The starting design was a 68-residue minibinder that lay with two helices against its target, 4-hydroxy-3-methylbut-2-enyl diphosphate reductase from Bacteroidales. All structures and binding effects described here were computed, and none was measured.

Target sequence: MIKRSYIYLSFIILSLLTGCVEKSGYYDDGQQEIIDNLTKNKGWERSYHMTSYDGRECDVYELWVFKSDATGSRKYVWNYDDGEVSENMGYFRWSFTIPNFKIIYMDSGLYWEIKQLTTDKLHIYETYDDPITVPGKDYREYREYKSLPLSTK

Starting binder: SDEEELRFLQDKLRRLEARLAELESQLAAAAGSSSERRRALRQAIADLTIYIDQVVDRIRKAEARIAQ

Computed backbone of the complex, before any changes:
């Protein structure tokens, strides 16, 4: 029963659902809480260590910013063990794909399925396949982001 | 198992590389498209390349565990 038309239909349905959920500025309390937690901070950061494709060891820093106007940015910083520092800045538009606001779509083709979102934590499964039409979780990367702390000093 | 994880990651890498090739083809075909569409495609390619690099790191680590 699974057909290519089902995949295309899901893209169309997701676009329509996003539009349908935007009802003249009304969000329920759960939707509003998700929007506020996602967008009302200085950003979401994650750090880790890896071996780059060219064989050098590096520490990686990610900063993701979501704005309430449906725009966003993300920055990667690689600090290589030879002292080189590299950066890549990117910009995107984002939307929720379903009415419970559990799946973020970014116009780079990236999906974040929200596992947990509080004022301090954003835990997600990252994938390039729409979680609704490709329900297996085998190709998803679990990631934990923390809110960029605010200093009061 | 480590061998099962390695096979899963290798399959994942193959799918991601196919998607990267598709995006590169779309960019090459987009010469007459708006600058916004070309910028979005270049951003998608950059993001996917970064993601692939992370998967390759996981593959290397799984291979190292198997070699022990």
């Amino acid at each position: 029963m699974i057909k290519r038309s089902y995949i295309y239909l899901s893209f169309i349905i997701l676009s329509l659902l996003t539009g349908c959920v935007e009802k003249s500025g009304y969000y329920d309390d759960g939707q509003q809480e998700i929007i506020d937690n996602l967008t009302k901070n200085k950003g979401w950061e994650r750090s880790y260590h890896m071996t780059s494709y060219d064989g050098r060891e590096c520490d990686v820093y990610e900063l993701w910013v979501f704005k309430s106007d449906a725009t966003g940015s993300r920055k990667y910083v690689w600090n290589y063990d030879d002292g080189e520092v590299s950066e890549n800045m990117g910009y995107f538009r984002w939307s929720f794909t379903i009415p419970n606001f559990k799946i973020i779509y970014m116009d780079s083709g990236l999906y974040w399925e929200i596992k947990q979102l509080t004022t301090d934590k954003l835990h997600i499964y990252e994938t390039y396949d729409d979680p609704i039409t490709v329900p297996g979780k085998d190709y998803r990367e679990y990631r934990e982001y923390k809110s960029l702390p605010l200093s009061t000093k | 198992s480590d061998e099962e994880e390695l096979r899963f990651l290798q399959d994942k890498l193959r799918r991601l590389e196919a998607r990267l090739a598709e995006l590169e083809s779309q960019l090459a075909a987009a010469a007459g498209s708006s600058s916004e569409r070309r910028r979005a495609l270049r951003q998608a390619i950059a993001d996917l390349t970064i993601y692939i690099d992370q998967v390759v790191d996981r593959i290397r680590k799984a291979e190292a565990r198997i070699a022990q």

Helix 2 made most of the interface, running across the target's strands. Its I50 rested on target Y76 and W78, Y51 lay against E126, Y128 and E141, and D47 and R58 formed salt bridges with R74 and E141. Binder D53, D57 and R60 hydrogen-bonded to the target backbone from T51 to Y53. Helix 1 reached the target loops bearing Y128 and Y139. Each variant was compared with its parent, the best design up to that point.

The first variant combined E36→Q, Y51→M, R58→E and R60→P, and it underperformed severely in silico. No reliable bound arrangement emerged. The substitutions removed an aromatic ring and the charges that had paired with target R93 and E141, and put proline into a helix. Any of these could have been responsible, and the parent was kept.

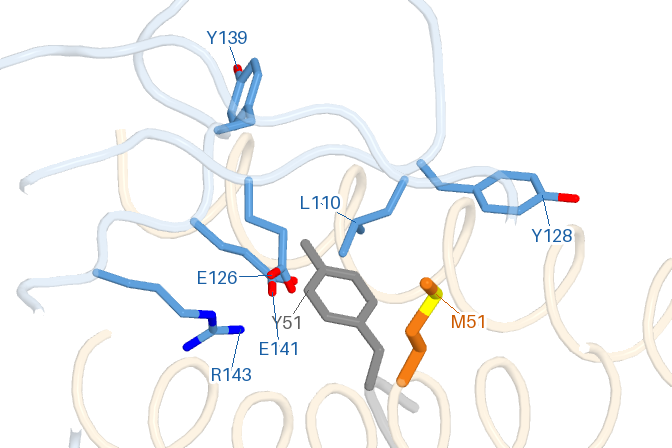
Binder Y51→M near target E126, Y128 and E141, with the old side chain gray, the new one orange and target residues blue. In every panel, a dashed line is a polar contact in that particular model; the text follows the consensus of the predictions, so the two can differ.

K12→V left predicted binding about the same and was not adopted. Valine lay against target Y139 as lysine had, while binder R15 lost its salt bridge to D129.

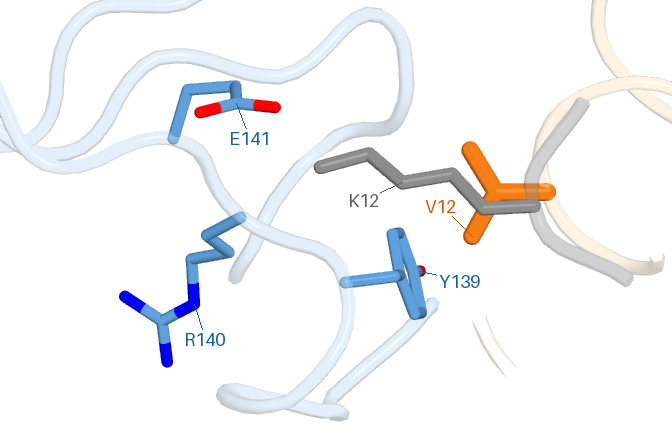
K12→V beside target Y139, R140 and E141.

With I45→V and Q54→H, the design outperformed the parent in silico and replaced it. Position 45 had no stable target contact in either form. H54 gave up glutamine's hydrogen bond to target R143, but kept the bond to Y48 and the contact with M50, and now also packed against Y48. Binder Q43 gained a bond to the Y91 backbone. A ring that both packs and hydrogen-bonds plausibly suited this spot, although neither substitution was tested alone.

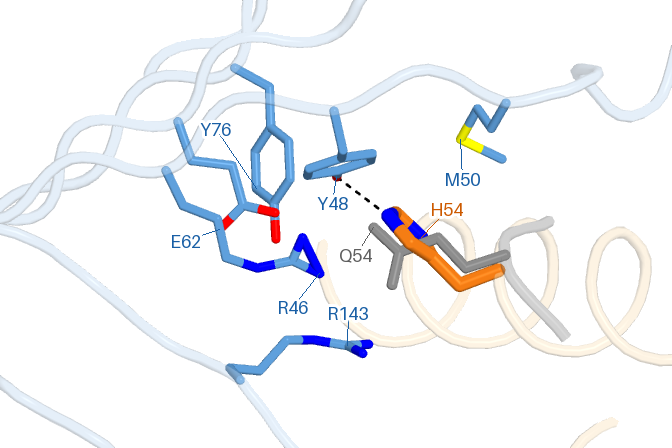
Q54→H among target Y48, M50 and R143.

F8→M made no appreciable difference in silico, so the parent stayed. Phenylalanine had rested against target D138, which methionine only grazed, suggesting that this contact contributed little.

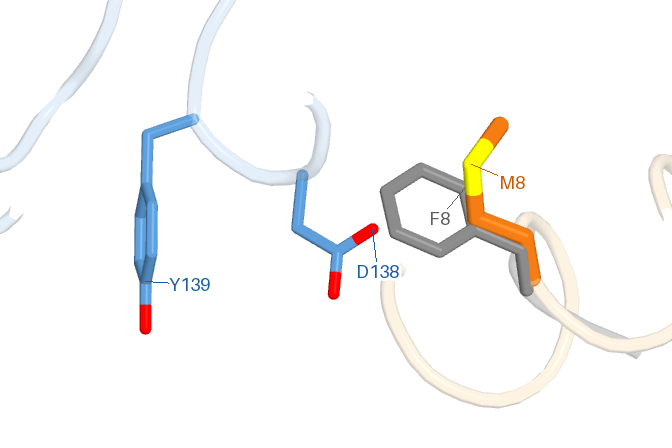
F8→M beside target D138 and Y139.

Q43→H was also predicted to be neutral and was set aside. Histidine stayed against target G90 and added contact with S108, but lost the hydrogen bond to the Y91 backbone, perhaps an even trade.

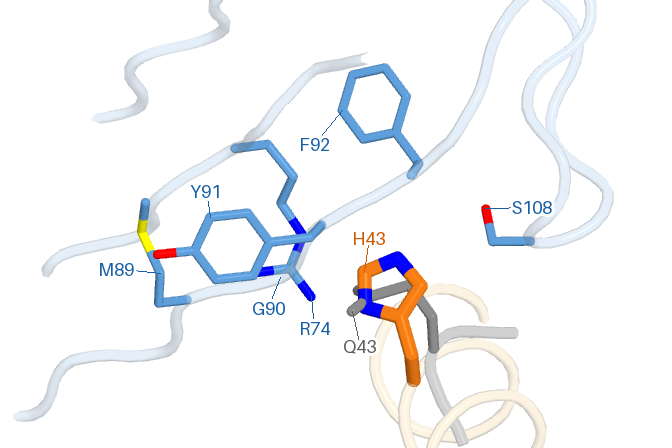
Q43→H near target G90, Y91 and S108.

The K61→R variant performed on a par with the parent in silico. Arginine hydrogen-bonded to the backbone of target H49, which lysine had hardly reached. The added bond brought no evident benefit, and lysine was retained.

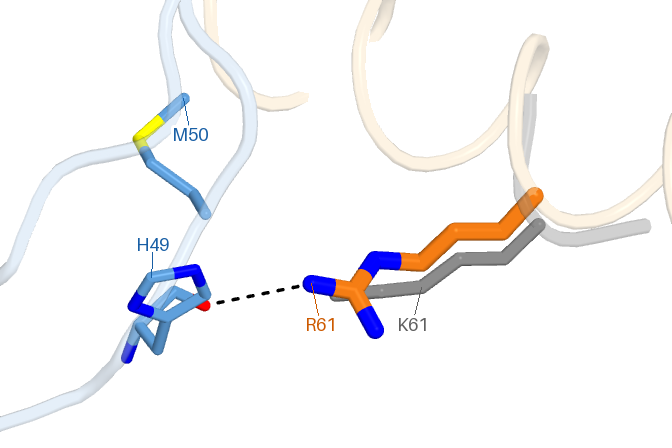
K61→R beside target H49 and M50.

Together, E36→Y and V56→E were predicted to diminish binding and were dropped. Neither new side chain held a target contact. Replacing E36 removed a negative charge near target D107, but V56's packing on Y53 was lost, as was that of binder A44 on S108. Glutamate was probably a poor partner for the tyrosine ring, though the two effects were not separated.

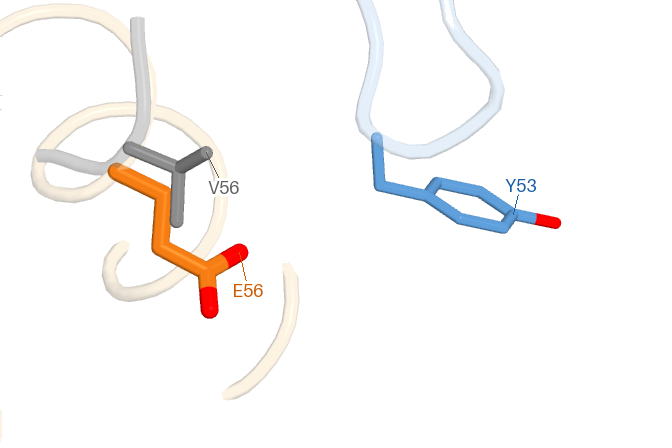
V56→E beside target Y53.

K12→V, tried again on the parent carrying V45 and H54, was predicted to boost binding and was carried forward. Valine gave up a salt bridge that lysine made to target E141 in this parent, but stayed against Y139. Binder L9 and Y51 now also packed on Y139 and R15 paired with D138, while R58 lost its packing on E141. The gain may have come from closer nonpolar packing around Y139, which had not appeared in the earlier attempt.

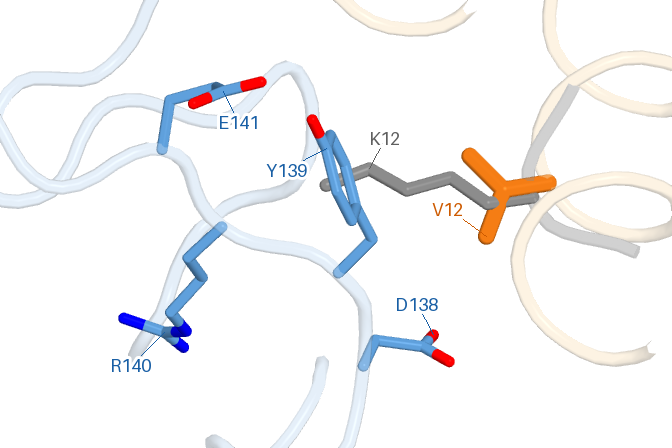
K12→V near target D138, Y139 and E141.

Pairing A46→Q with Y51→F left predicted binding essentially unchanged, and the parent stood. Q46, like alanine, only brushed the target around R74 and N88. F51 lost the hydrogen bond to the E126 backbone but preserved the ring's packing.

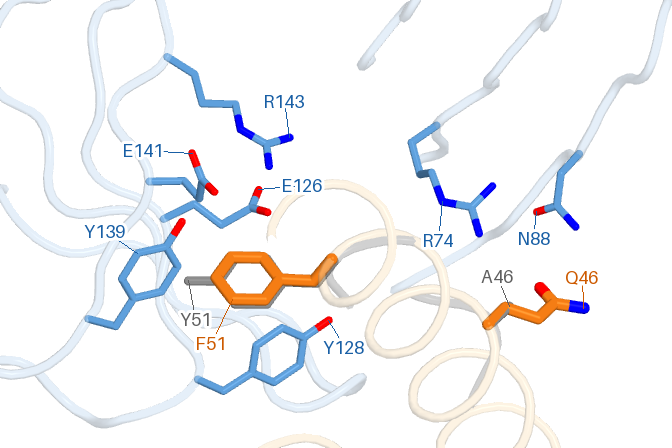
Y51→F and A46→Q with target R74, N88, E126, Y128, Y139 and E141.

A variant with A40→M, V55→I, D57→I and R60→V underperformed by a wide margin in silico and was discarded. M40 reached target D107, and I55 kept valine's contact with Y139. However, nonpolar side chains at 57 and 60 could not hydrogen-bond to the target backbone at T51, S52 and Y53, and binder D53 lost its hold there too. The release of this segment was the likeliest cause.

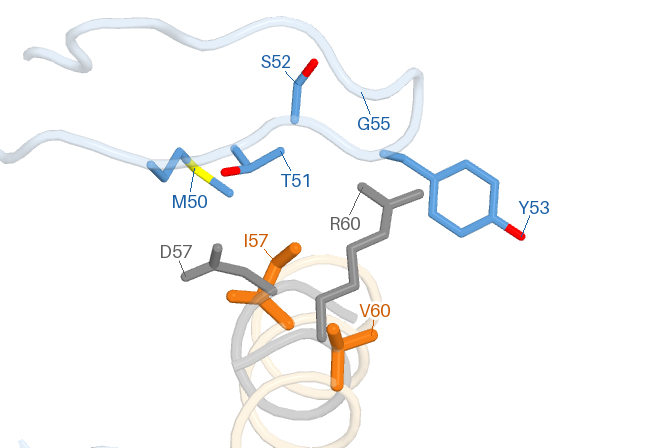
D57→I and R60→V along target M50, T51, S52 and Y53.

R19→K, Q43→T, A46→Q and D53→A together outperformed the parent in silico, and all were carried forward. T43 kept the bond to the target Y91 backbone with a shorter side chain, Q46 now hydrogen-bonded to R74, and binder R39 traded its bond to Y91 for packing. K19 still lay on Y128 but lost arginine's bond to that backbone and its salt bridge to D129. A53 gave up aspartate's hold on S52 and Y53. The new bond to R74 may have helped, but no single substitution could be credited.

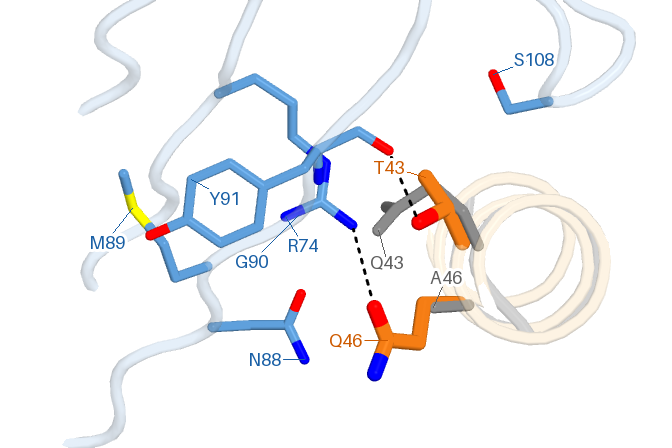
Q43→T and A46→Q near target R74, Y91 and S108.

The combination of A40→I, D47→S, I52→V and R58→M was predicted to diminish binding sharply, so the parent remained. I40 met target D107 and M58 met Y139, while position 52 lost only a marginal contact. The salt bridges to R74 and E141 disappeared, along with the bonds from binder D47 to S108 and from Q46 to R74. Leaving those charged target residues without partners probably outweighed the new packing.

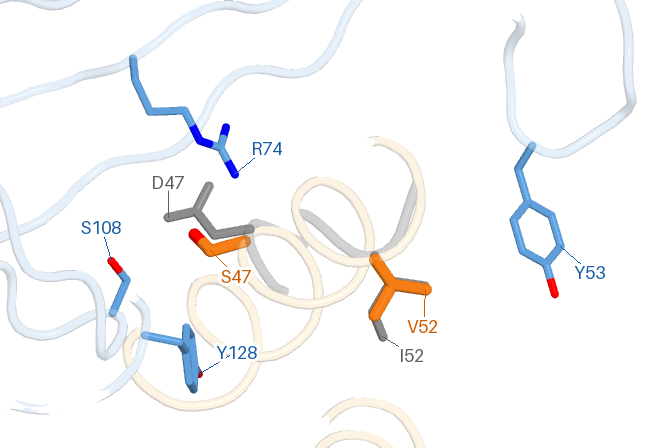
D47→S and I52→V with target Y53, R74, S108 and Y128.

F8→N, E36→D, V56→M and R58→N together matched the parent in silico and were not kept. N8 let go of target D138 and Y139, D36 still paired with R93 despite lying near the like-charged D107, and M56 still covered Y53. N58 replaced the salt bridge with hydrogen bonds to Y139 and E141, suggesting that a neutral polar group could serve there.

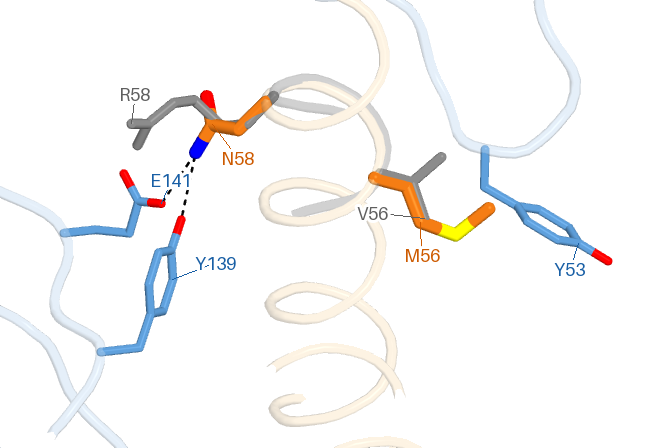
R58→N and V56→M with target Y53, Y139 and E141.

A53→L underperformed in silico and was rejected. Leucine packed on target Y53, which alanine had only skimmed, but binder V56 lost its own contact with that ring, and the distant E36 lost its salt bridge to R93. The bulkier side chain may have shifted the helix.

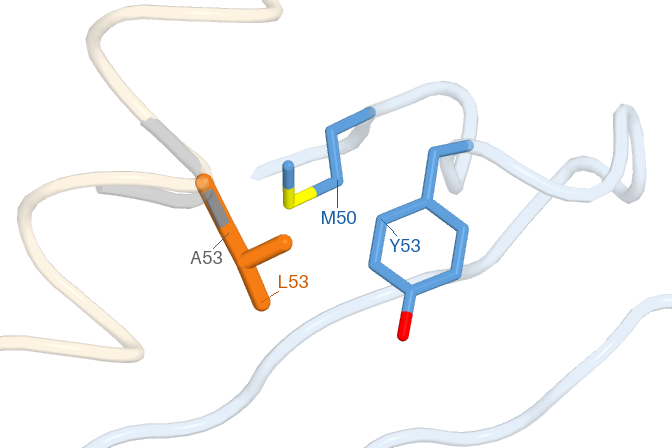
A53→L beside target M50 and Y53.

On its own, Y51→F had no clear effect on predicted binding, and tyrosine stayed. The ring still packed against target E126, Y128, Y139 and E141, so the hydroxyl's bond to the E126 backbone appeared dispensable.

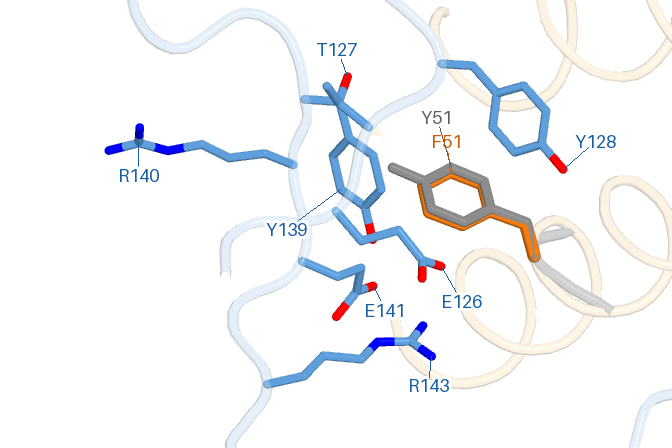
Y51→F among target E126, Y128, Y139 and E141.

R39→Y was predicted to diminish binding and was not adopted. Tyrosine kept the packing on target Y91 and removed a positive charge near R93, but forfeited the salt bridge to D107. Binder E36 also lost R93, and T43 lost Y91 and S108. Arginine seemed to help secure this end of helix 2.

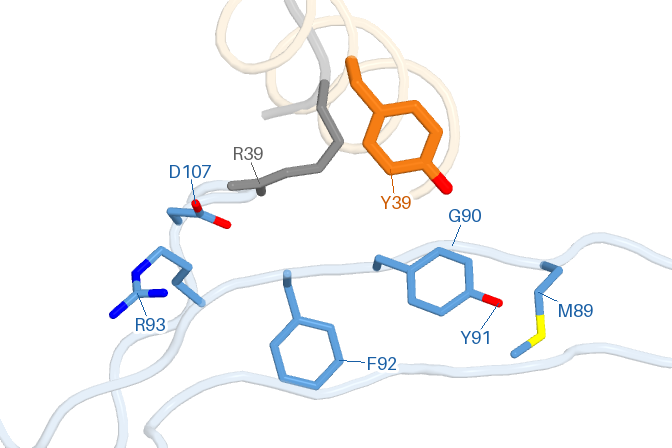
R39→Y near target Y91, R93 and D107.

The best design overall carried K12→V, R19→K, Q43→T, I45→V, A46→Q, D53→A and Q54→H. It far outperformed the starting design in silico, and its interface was predicted with confidence.

Final binder: SDEEELRFLQDVLRRLEAKLAELESQLAAAAGSSSERRRALRTAVQDLTIYIAHVVDRIRKAEARIAQ

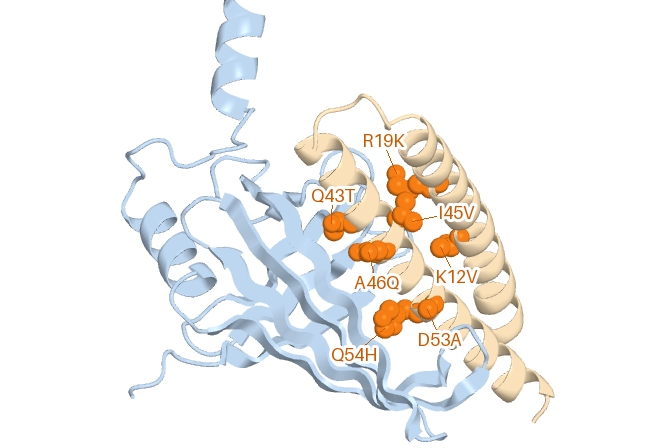
The final complex, with the target pale blue, the binder pale orange and side chains that differ from the start as orange spheres.

For this target, the predictions favored a nonpolar centre with polar partners around it. The centre comprised binder I50 on target Y76 and W78, an aromatic ring at 51, H54 on Y48 and M50, and L9, V12 and V55 around Y139. Around it, the best design had R39 for target D107, T43 for the Y91 backbone, Q46 and D47 for R74, a hydrogen-bond donor at 58 for E141, and D57 and R60 for the T51–Y53 backbone. Valine or methionine at 56 covered target Y53, while positions 8 and 61 were tolerant of the changes tried. The predictions disfavored leucine at 53 and tyrosine at 39. On the less certain evidence of combined substitutions, they also argued against a charge at 56 and against stripping the polar contacts from 47, 57, 58 and 60.